Interviewer: Which surface of the target, an antibiotic biosynthesis monooxygenase, does the nanobody cover?

Designer: A patch of helices and neighbouring loops, where nonpolar side chains lie among acidic ones. The structures and binding outcomes here are all predictions, with no measurements behind them.

Interviewer: The target sequence is: MIKVLIERVIAEGLEVPYEAAARNILQRAIQSPGYLFGESFIDMQRPNYRFVIVTWQNYHSWERWEQSPERRECLDAFAPLLLEEEKITLLEPL

The starting nanobody, numbered straight along its chain, is: QVQLQESGGGLVQAGGSLRLSCAASGSSIIGYSPGWYRQAPGKQREFVAISMPDGLLYAGSVKGRFTISRDNAKNTVYLQMNSLEPEDTAVYYCNVSKGWRIYWGQGTQVTVSA

Predicted complex (target, then binder):
């Protein structure tokens, strides 16, 4: 299994629409083959910095979701809310 | 690649109006979601107005005074700013976004004097 760390920077004033869009993409990801688990976090010192840690069965399951038309559709609702492109870090257990 | 350049900023008296333009080059912005943002010195960049696929979104402090629009034939995004207040003083940035891509302009200064 792998973990995917996703970092996002939100424009001030867009927190509520961001949280709605983030719930929607998570709900769509839950239906994707190989999805296992996800959690959302806020940087305690920088509340505009948002983090998601998602667990997938393997890299191929993540890659299929990441490249899907379905994820792309969700990102169109997201991108206007971000100050920069999301940062994605792929992690494997030690 | 999309390149954006803002114009139309300047000095204006309180109660006045300005129209900002954001000219895009390199590619058409049809299918992109345009937005206007502003940043005062020492503060974080805040949203002003965004044209999302499902509608327009305005910051509460500018609602009713500012209007985002676009002209696809000119590949240009606009921000009409009416009833300007000194608190509107900032560098204004436009962007356009689609999928993964977010393209930013360099900013234009707006200064509102009492």
């Amino acid at each position: 299994m792998i973990k995917v760390l996703i970092e996002r920077v939100i424009a001030e004033g867009l927190e509520v629409p961001y949280e709605a869009a983030a719930r929607n993409i998570l709900q769509r990801a839950i239906q994707s083959p190989g999805y296992l688990f996800g959690e959302s976090f806020i940087d305690m010192q920088r509340p505009n910095y948002r983090f998601v840690i998602v667990t997938w069965q393997n890299y191929h399951s993540w890659e299929r979701w990441e490249q899907s038309p379905e994820r792309r559709e969700c990102l169109d609702a997201f991108a206007p809310l971000l100050l920069e492109e999301e940062k994605i870090t792929l992690l494997e257990p030690l | 690649q999309v390149q954006l350049q803002e114009s139309g900023g300047g000095l204006v008296q309180a109660g006045g109006s300005l129209r900002l333009s954001c000219a895009a080059s390199g590619s058409s912005i049809i299918g992109y979601s345009p937005g206007w943002y502003r940043q005062a010195p020492g503060k974080q960049r805040e949203f002003v107005a965004i044209s999302m696929p499902d509608g327009l979104l305005y910051a509460g402090s500018v609602k009713g005074r500012f209007t985002i629009s676009r002209d696809n034939a000119k590949n240009t995004v606009y921000l009409q700013m009416n009833s300007l207040e000194p608190e509107d003083t900032a560098v204004y940035y436009c962007n356009v976004s689609k999928g993964w891509r977010i393209y930013w302009g360099q900013g234009t200064q707006v200064t509102v004097s009492a």

The first step is I50F, in the nanobody's CDR2. Is it predicted to bind more tightly than the start?

Designer: The start has no reliable pose, so Ile50 has no known partners. Phe50 is predicted to bind less tightly. Its pose is uncertain too, so no contact explains the drop.

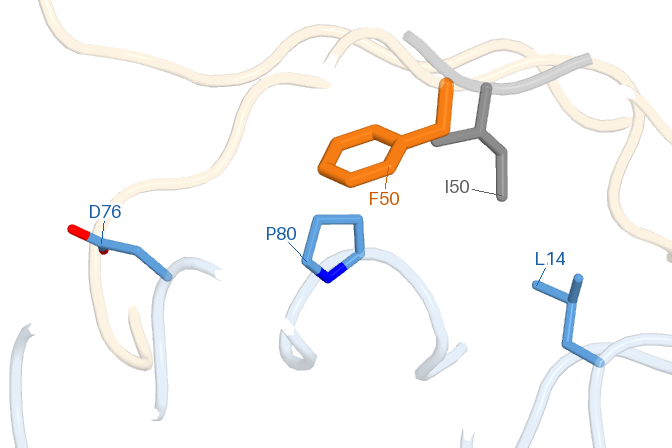
I50F near target Leu14, Asp76 and Pro80, with the old side chain gray, the new one orange and target residues blue. Each close-up shows one of several predicted models, with close polar atoms joined by dashes; the text counts only contacts that most of the models share.

Interviewer: Would you expect I50Y to destabilise the complex?

Designer: Yes, the complex is likely destabilised, again with no settled pose. Both aromatics fare worse than isoleucine, which may mean a ring is too bulky here.

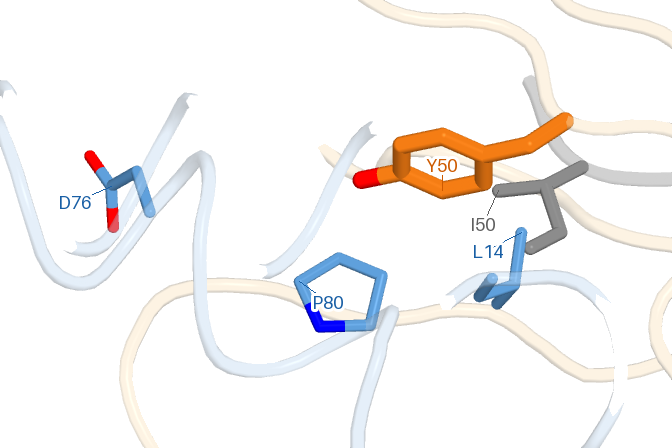
I50Y with target Leu14, Asp76 and Pro80.

Interviewer: Does I102H, in CDR3, compromise predicted binding?

Designer: Ile102 can't be placed against the target either, and yes, the change compromises it. Histidine puts a polar ring where a branched hydrocarbon was, but without a pose I can't say what that disturbs.

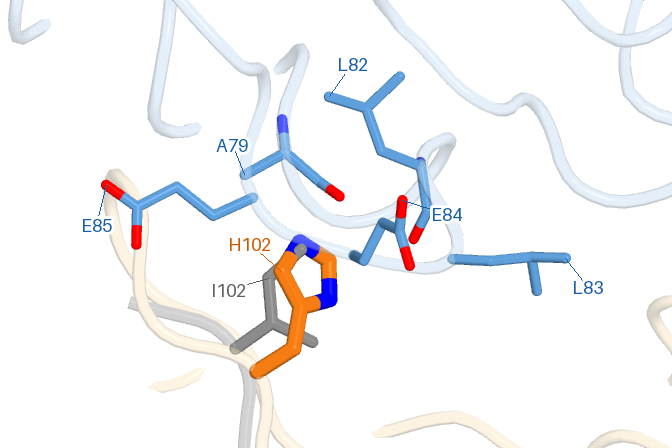
I102H with target Ala79, Leu82, Leu83, Glu84 and Glu85.

Interviewer: Should P53L, in CDR2, be avoided?

Designer: Not necessarily; it's predicted to be neutral. Neither residue has dependable contacts, and the start remains the current lead.

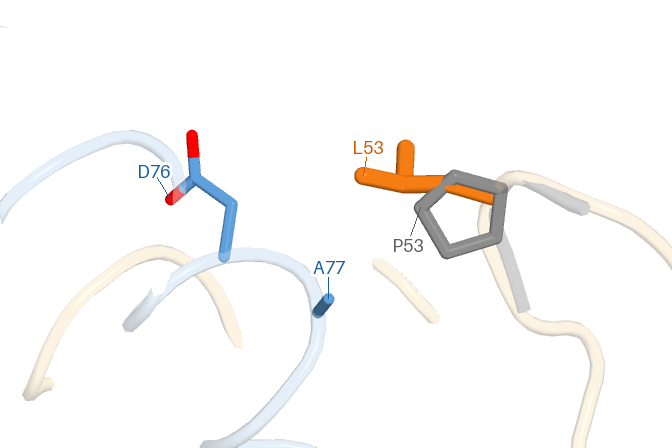
P53L with target Asp76 and Ala77.

Interviewer: Also in CDR2, does the L57Y variant bind more tightly?

Designer: No, less tightly in the prediction. The docking is unresolved with either leucine or tyrosine, so the cause is unclear.

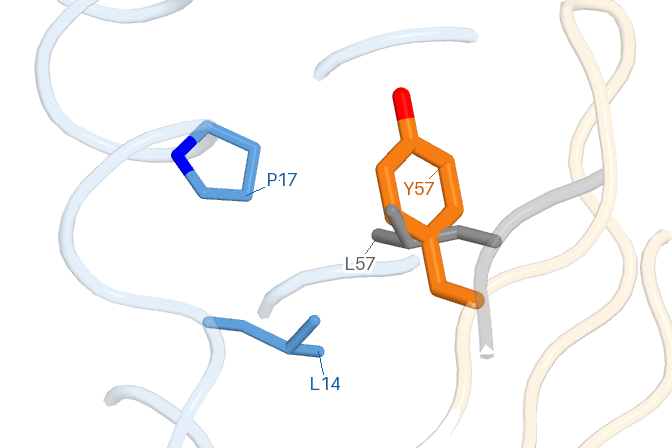
L57Y with target Leu14 and Pro17.

Interviewer: Would you expect a small residue there, L57S, to destabilise the complex?

Designer: Yes, it likely does, and the pose stays uncertain. Serine and tyrosine both bring a hydroxyl, so perhaps this position prefers a more hydrophobic side chain.

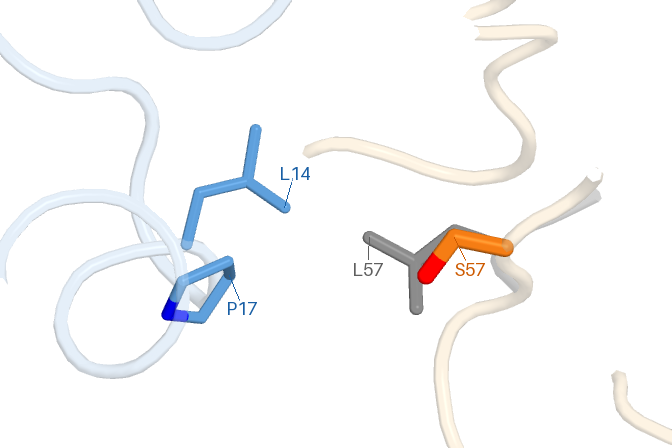
L57S with target Leu14 and Pro17.

Interviewer: Does S33Y/N95L, spanning CDR1 and CDR3, compromise binding?

Designer: Neither old residue has established partners. Yes, the pair compromises predicted binding. There is still no trustworthy pose, and I can't divide the blame between the changes.

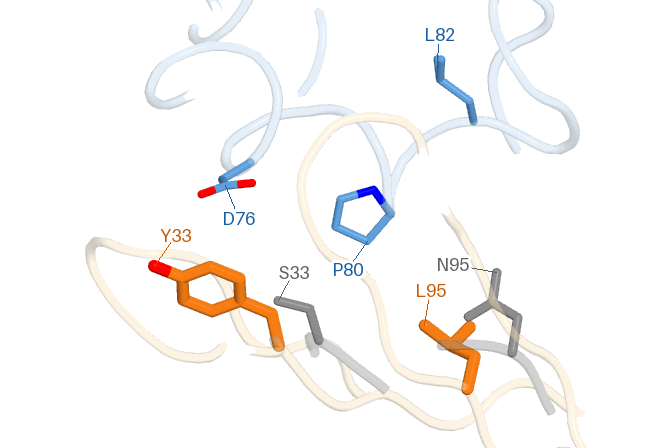
S33Y/N95L with target Asp76, Pro80 and Leu82.

Interviewer: Should R101G, in CDR3, be avoided?

Designer: Arg101 has no assignable contacts in the start. No, the change boosts predicted binding and gives us a new lead, with a pose we can read. Gly101 makes no consistent contact with the target, so the benefit is probably indirect, perhaps through a more flexible loop.

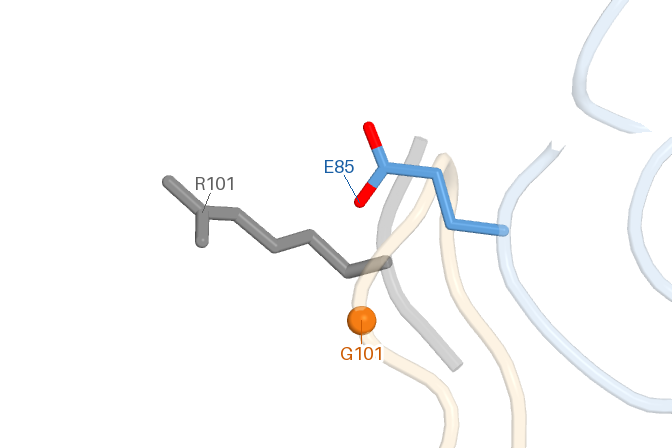
R101G with target Glu85.

Interviewer: Does S97V/G99R bind more tightly than the current lead?

Designer: In that lead, the nanobody's Ser97 grazes target Pro80, and its Gly99 grazes Asp76 and Ala79. The variant is predicted to bind far less tightly, and the pose becomes unreliable. Larger side chains may crowd the target helix, or the loop may need glycine's backbone freedom. Either change could be responsible.

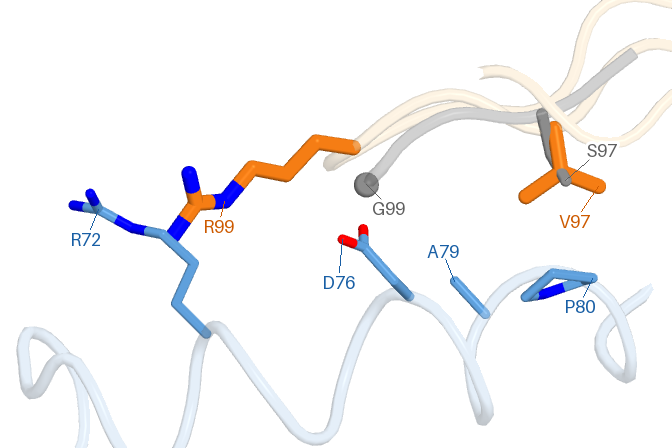
S97V/G99R laid onto the earlier design's pose, with target Arg72, Asp76, Ala79 and Pro80.

Interviewer: Would you expect S33T/I50D to destabilise the complex?

Designer: The nanobody's Ser33 rests against target Pro80, and Ile50 against target Leu14. Yes, the complex is likely destabilised, and severely, with no dependable pose left. I suspect the aspartate, since burying a charge against leucine is costly, but this step doesn't separate the changes.

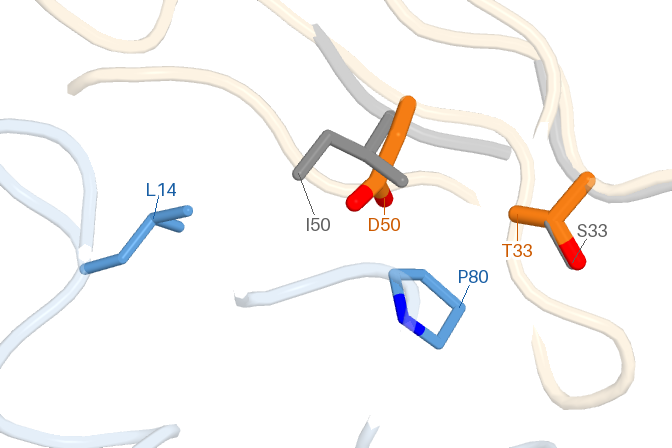
S33T/I50D laid onto the earlier design's pose, with target Leu14 and Pro80.

Interviewer: Does W100P, in CDR3, compromise binding?

Designer: Trp100 spreads across target Leu75, Phe78, Ala79, Leu82, Glu85 and Glu86. No, the variant roughly matches the current lead in the prediction, and the lead stays. Pro100 keeps only Leu75 and Glu85. The nanobody's Tyr37 also leaves target Leu83, and its Leu57 leaves Pro17. Proline may stiffen the loop enough to offset the lost packing.

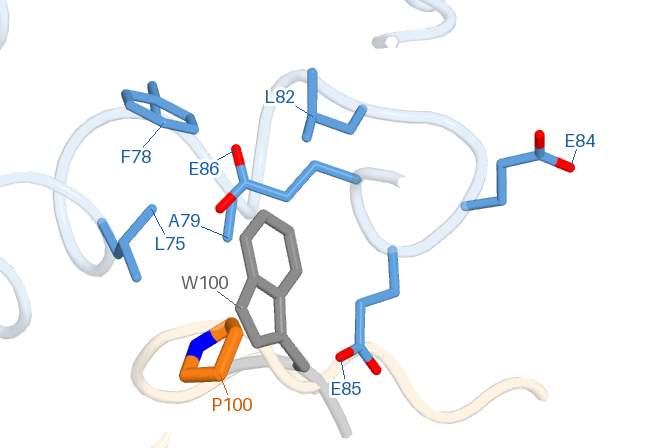
W100P with target Leu75, Phe78, Ala79, Leu82, Glu84, Glu85 and Glu86.

Interviewer: Should the combination S33T/W100P be avoided?

Designer: We again begin with Ser33 on target Pro80 and Trp100 across its broad patch. No, the pair boosts predicted binding and becomes the current lead. Thr33 stays on Pro80, while Pro100 meets Leu75 and Glu85. In the framework, Gln44 gains a hydrogen bond to target Asn48, and Arg45 settles against target Leu83. The same Tyr37 and Leu57 contacts disappear, as does that of the nanobody's Met52 with target Leu81.

Since W100P alone is neutral, threonine makes the difference, at least alongside Pro100. Its extra methyl may fit the Pro80 ring more snugly. That also strengthens my suspicion of Asp50 in the earlier pair.

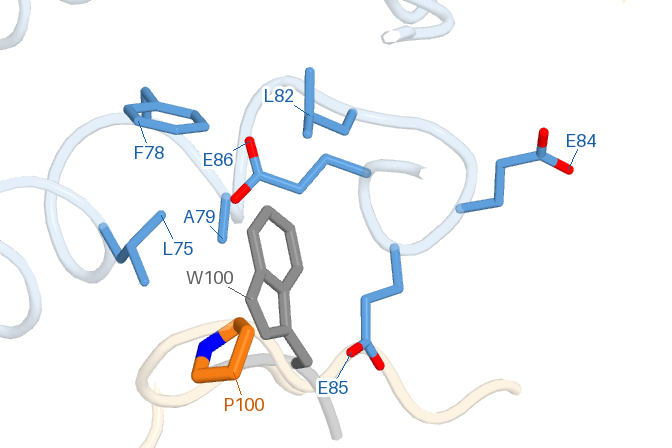
W100P with target Leu75, Phe78, Ala79, Leu82, Glu84, Glu85 and Glu86.

Interviewer: Does the I102V variant bind more tightly?

Designer: Ile102 now lies against target Ala79, Leu82 and Glu84. Valine is predicted to bind far less tightly. It reaches only Glu84, and the hydrogen bond from the nanobody's Gln44 to Asn48 goes too. Valine is just one carbon smaller, but that carbon seems necessary to reach the nonpolar Ala79 and Leu82.

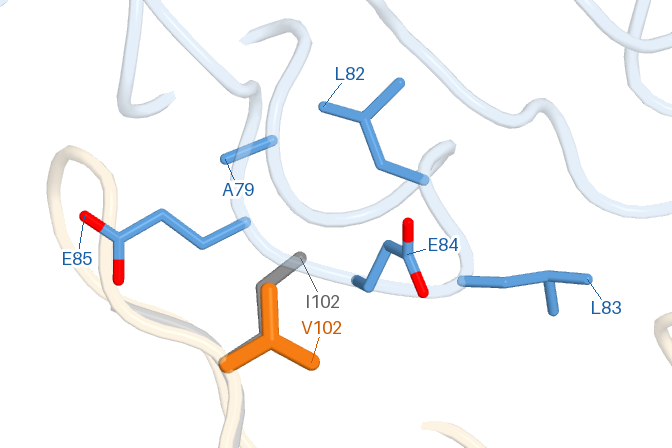
I102V with target Ala79, Leu82, Leu83, Glu84 and Glu85.

Interviewer: Would you expect L57W to destabilise the complex?

Designer: Leu57 only brushes target Leu14 at this stage. No, the complex is likely stabilised, and we carry the change forward. Trp57 packs against target Pro17. The nanobody's Arg45 gains a backbone-to-backbone hydrogen bond with target Glu12, while its Phe47 comes off Gly13.

Aromatic rings often stack well on proline, yet tyrosine did poorly here. The gain may need tryptophan's larger hydrophobic face, or a settled pose, which the design lacked then.

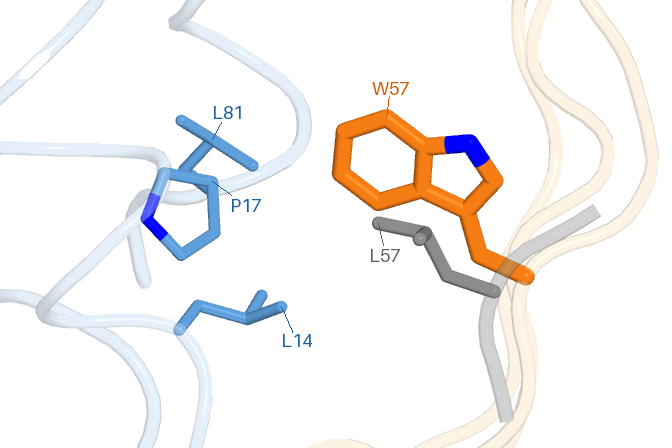
L57W with target Leu14, Pro17 and Leu81.

Interviewer: Does G101R, which restores the original arginine, compromise binding?

Designer: Gly101 makes only glancing contact with target Glu85. No, it's a predicted improvement and becomes the current lead. Arg101 forms a salt bridge with Glu85. The nanobody's Ile102 now packs against that glutamate and makes a backbone hydrogen bond to it, while Pro100 lets go of it.

Removing this same arginine helped earlier, so its value depends on context. Plausibly the intervening changes, including the neighbouring proline, now position it to meet the opposite charge.

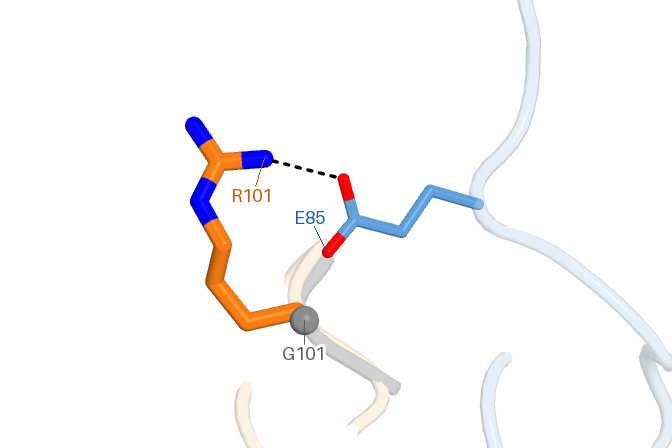
G101R with target Glu85.

Interviewer: Should I102L be avoided?

Designer: Ile102 contacts target Ala79, Leu82, Glu84 and Glu85, and has that backbone hydrogen bond. Yes, predicted binding drops, so the current lead stands. Leu102 keeps the bond, Leu82 and Glu84, and picks up Leu83, but stops packing against Ala79 and Glu85. The two residues are isomers, so shape probably matters here. Histidine, valine and leucine all fall short of isoleucine, and both aliphatic replacements lose Ala79.

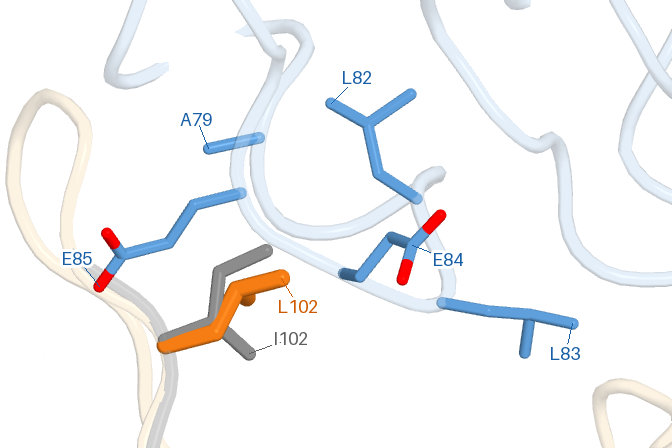
I102L with target Ala79, Leu82, Leu83, Glu84 and Glu85.

Interviewer: Which design is best overall?

Designer: The one carrying S33T/L57W/W100P, with Arg101 back in place. It is predicted to bind far better than the start, through a well-defined interface.

Its sequence is: QVQLQESGGGLVQAGGSLRLSCAASGSSIIGYTPGWYRQAPGKQREFVAISMPDGLWYAGSVKGRFTISRDNAKNTVYLQMNSLEPEDTAVYYCNVSKGPRIYWGQGTQVTVSA

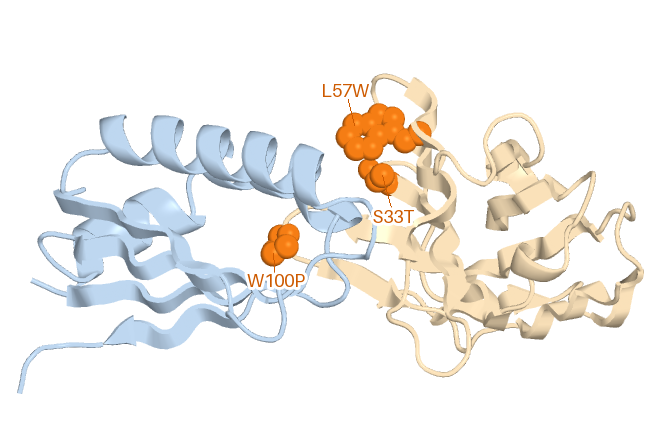
The whole final complex, with the target pale blue, the nanobody pale orange and side chains that differ from the start as orange spheres.

Interviewer: What does this target want from a binder?

Designer: The predictions favor compact packing around target Pro80, supplied by the nanobody's Thr33, Ile50 and Met52, and a broad hydrophobic ring, Trp57, on target Pro17.

In CDR3 they favor small residues beside the helix: Ser97 against target Ala79, and Gly99 with a backbone hydrogen bond to Asp76. Pro100 suffices against target Arg72 and Leu75. With the loop arranged this way, they favor Arg101's positive charge opposite Glu85, and isoleucine at 102 against Ala79, Leu82, Glu84 and Glu85.

The framework carries part of the modelled interface too. Its Arg45 and Phe47 pair backbones with target Glu12, while their side chains cover Leu83 and Leu14 respectively. Its Tyr37 and Trp104 hydrogen-bond to the target backbone at Pro80 and Leu83.

As for what to avoid, the predictions disfavor aromatics and probably a negative charge at nanobody position 50, serine or tyrosine at 57 in the starting background, enlarging 97 and 99 together, and even conservative replacements for Ile102.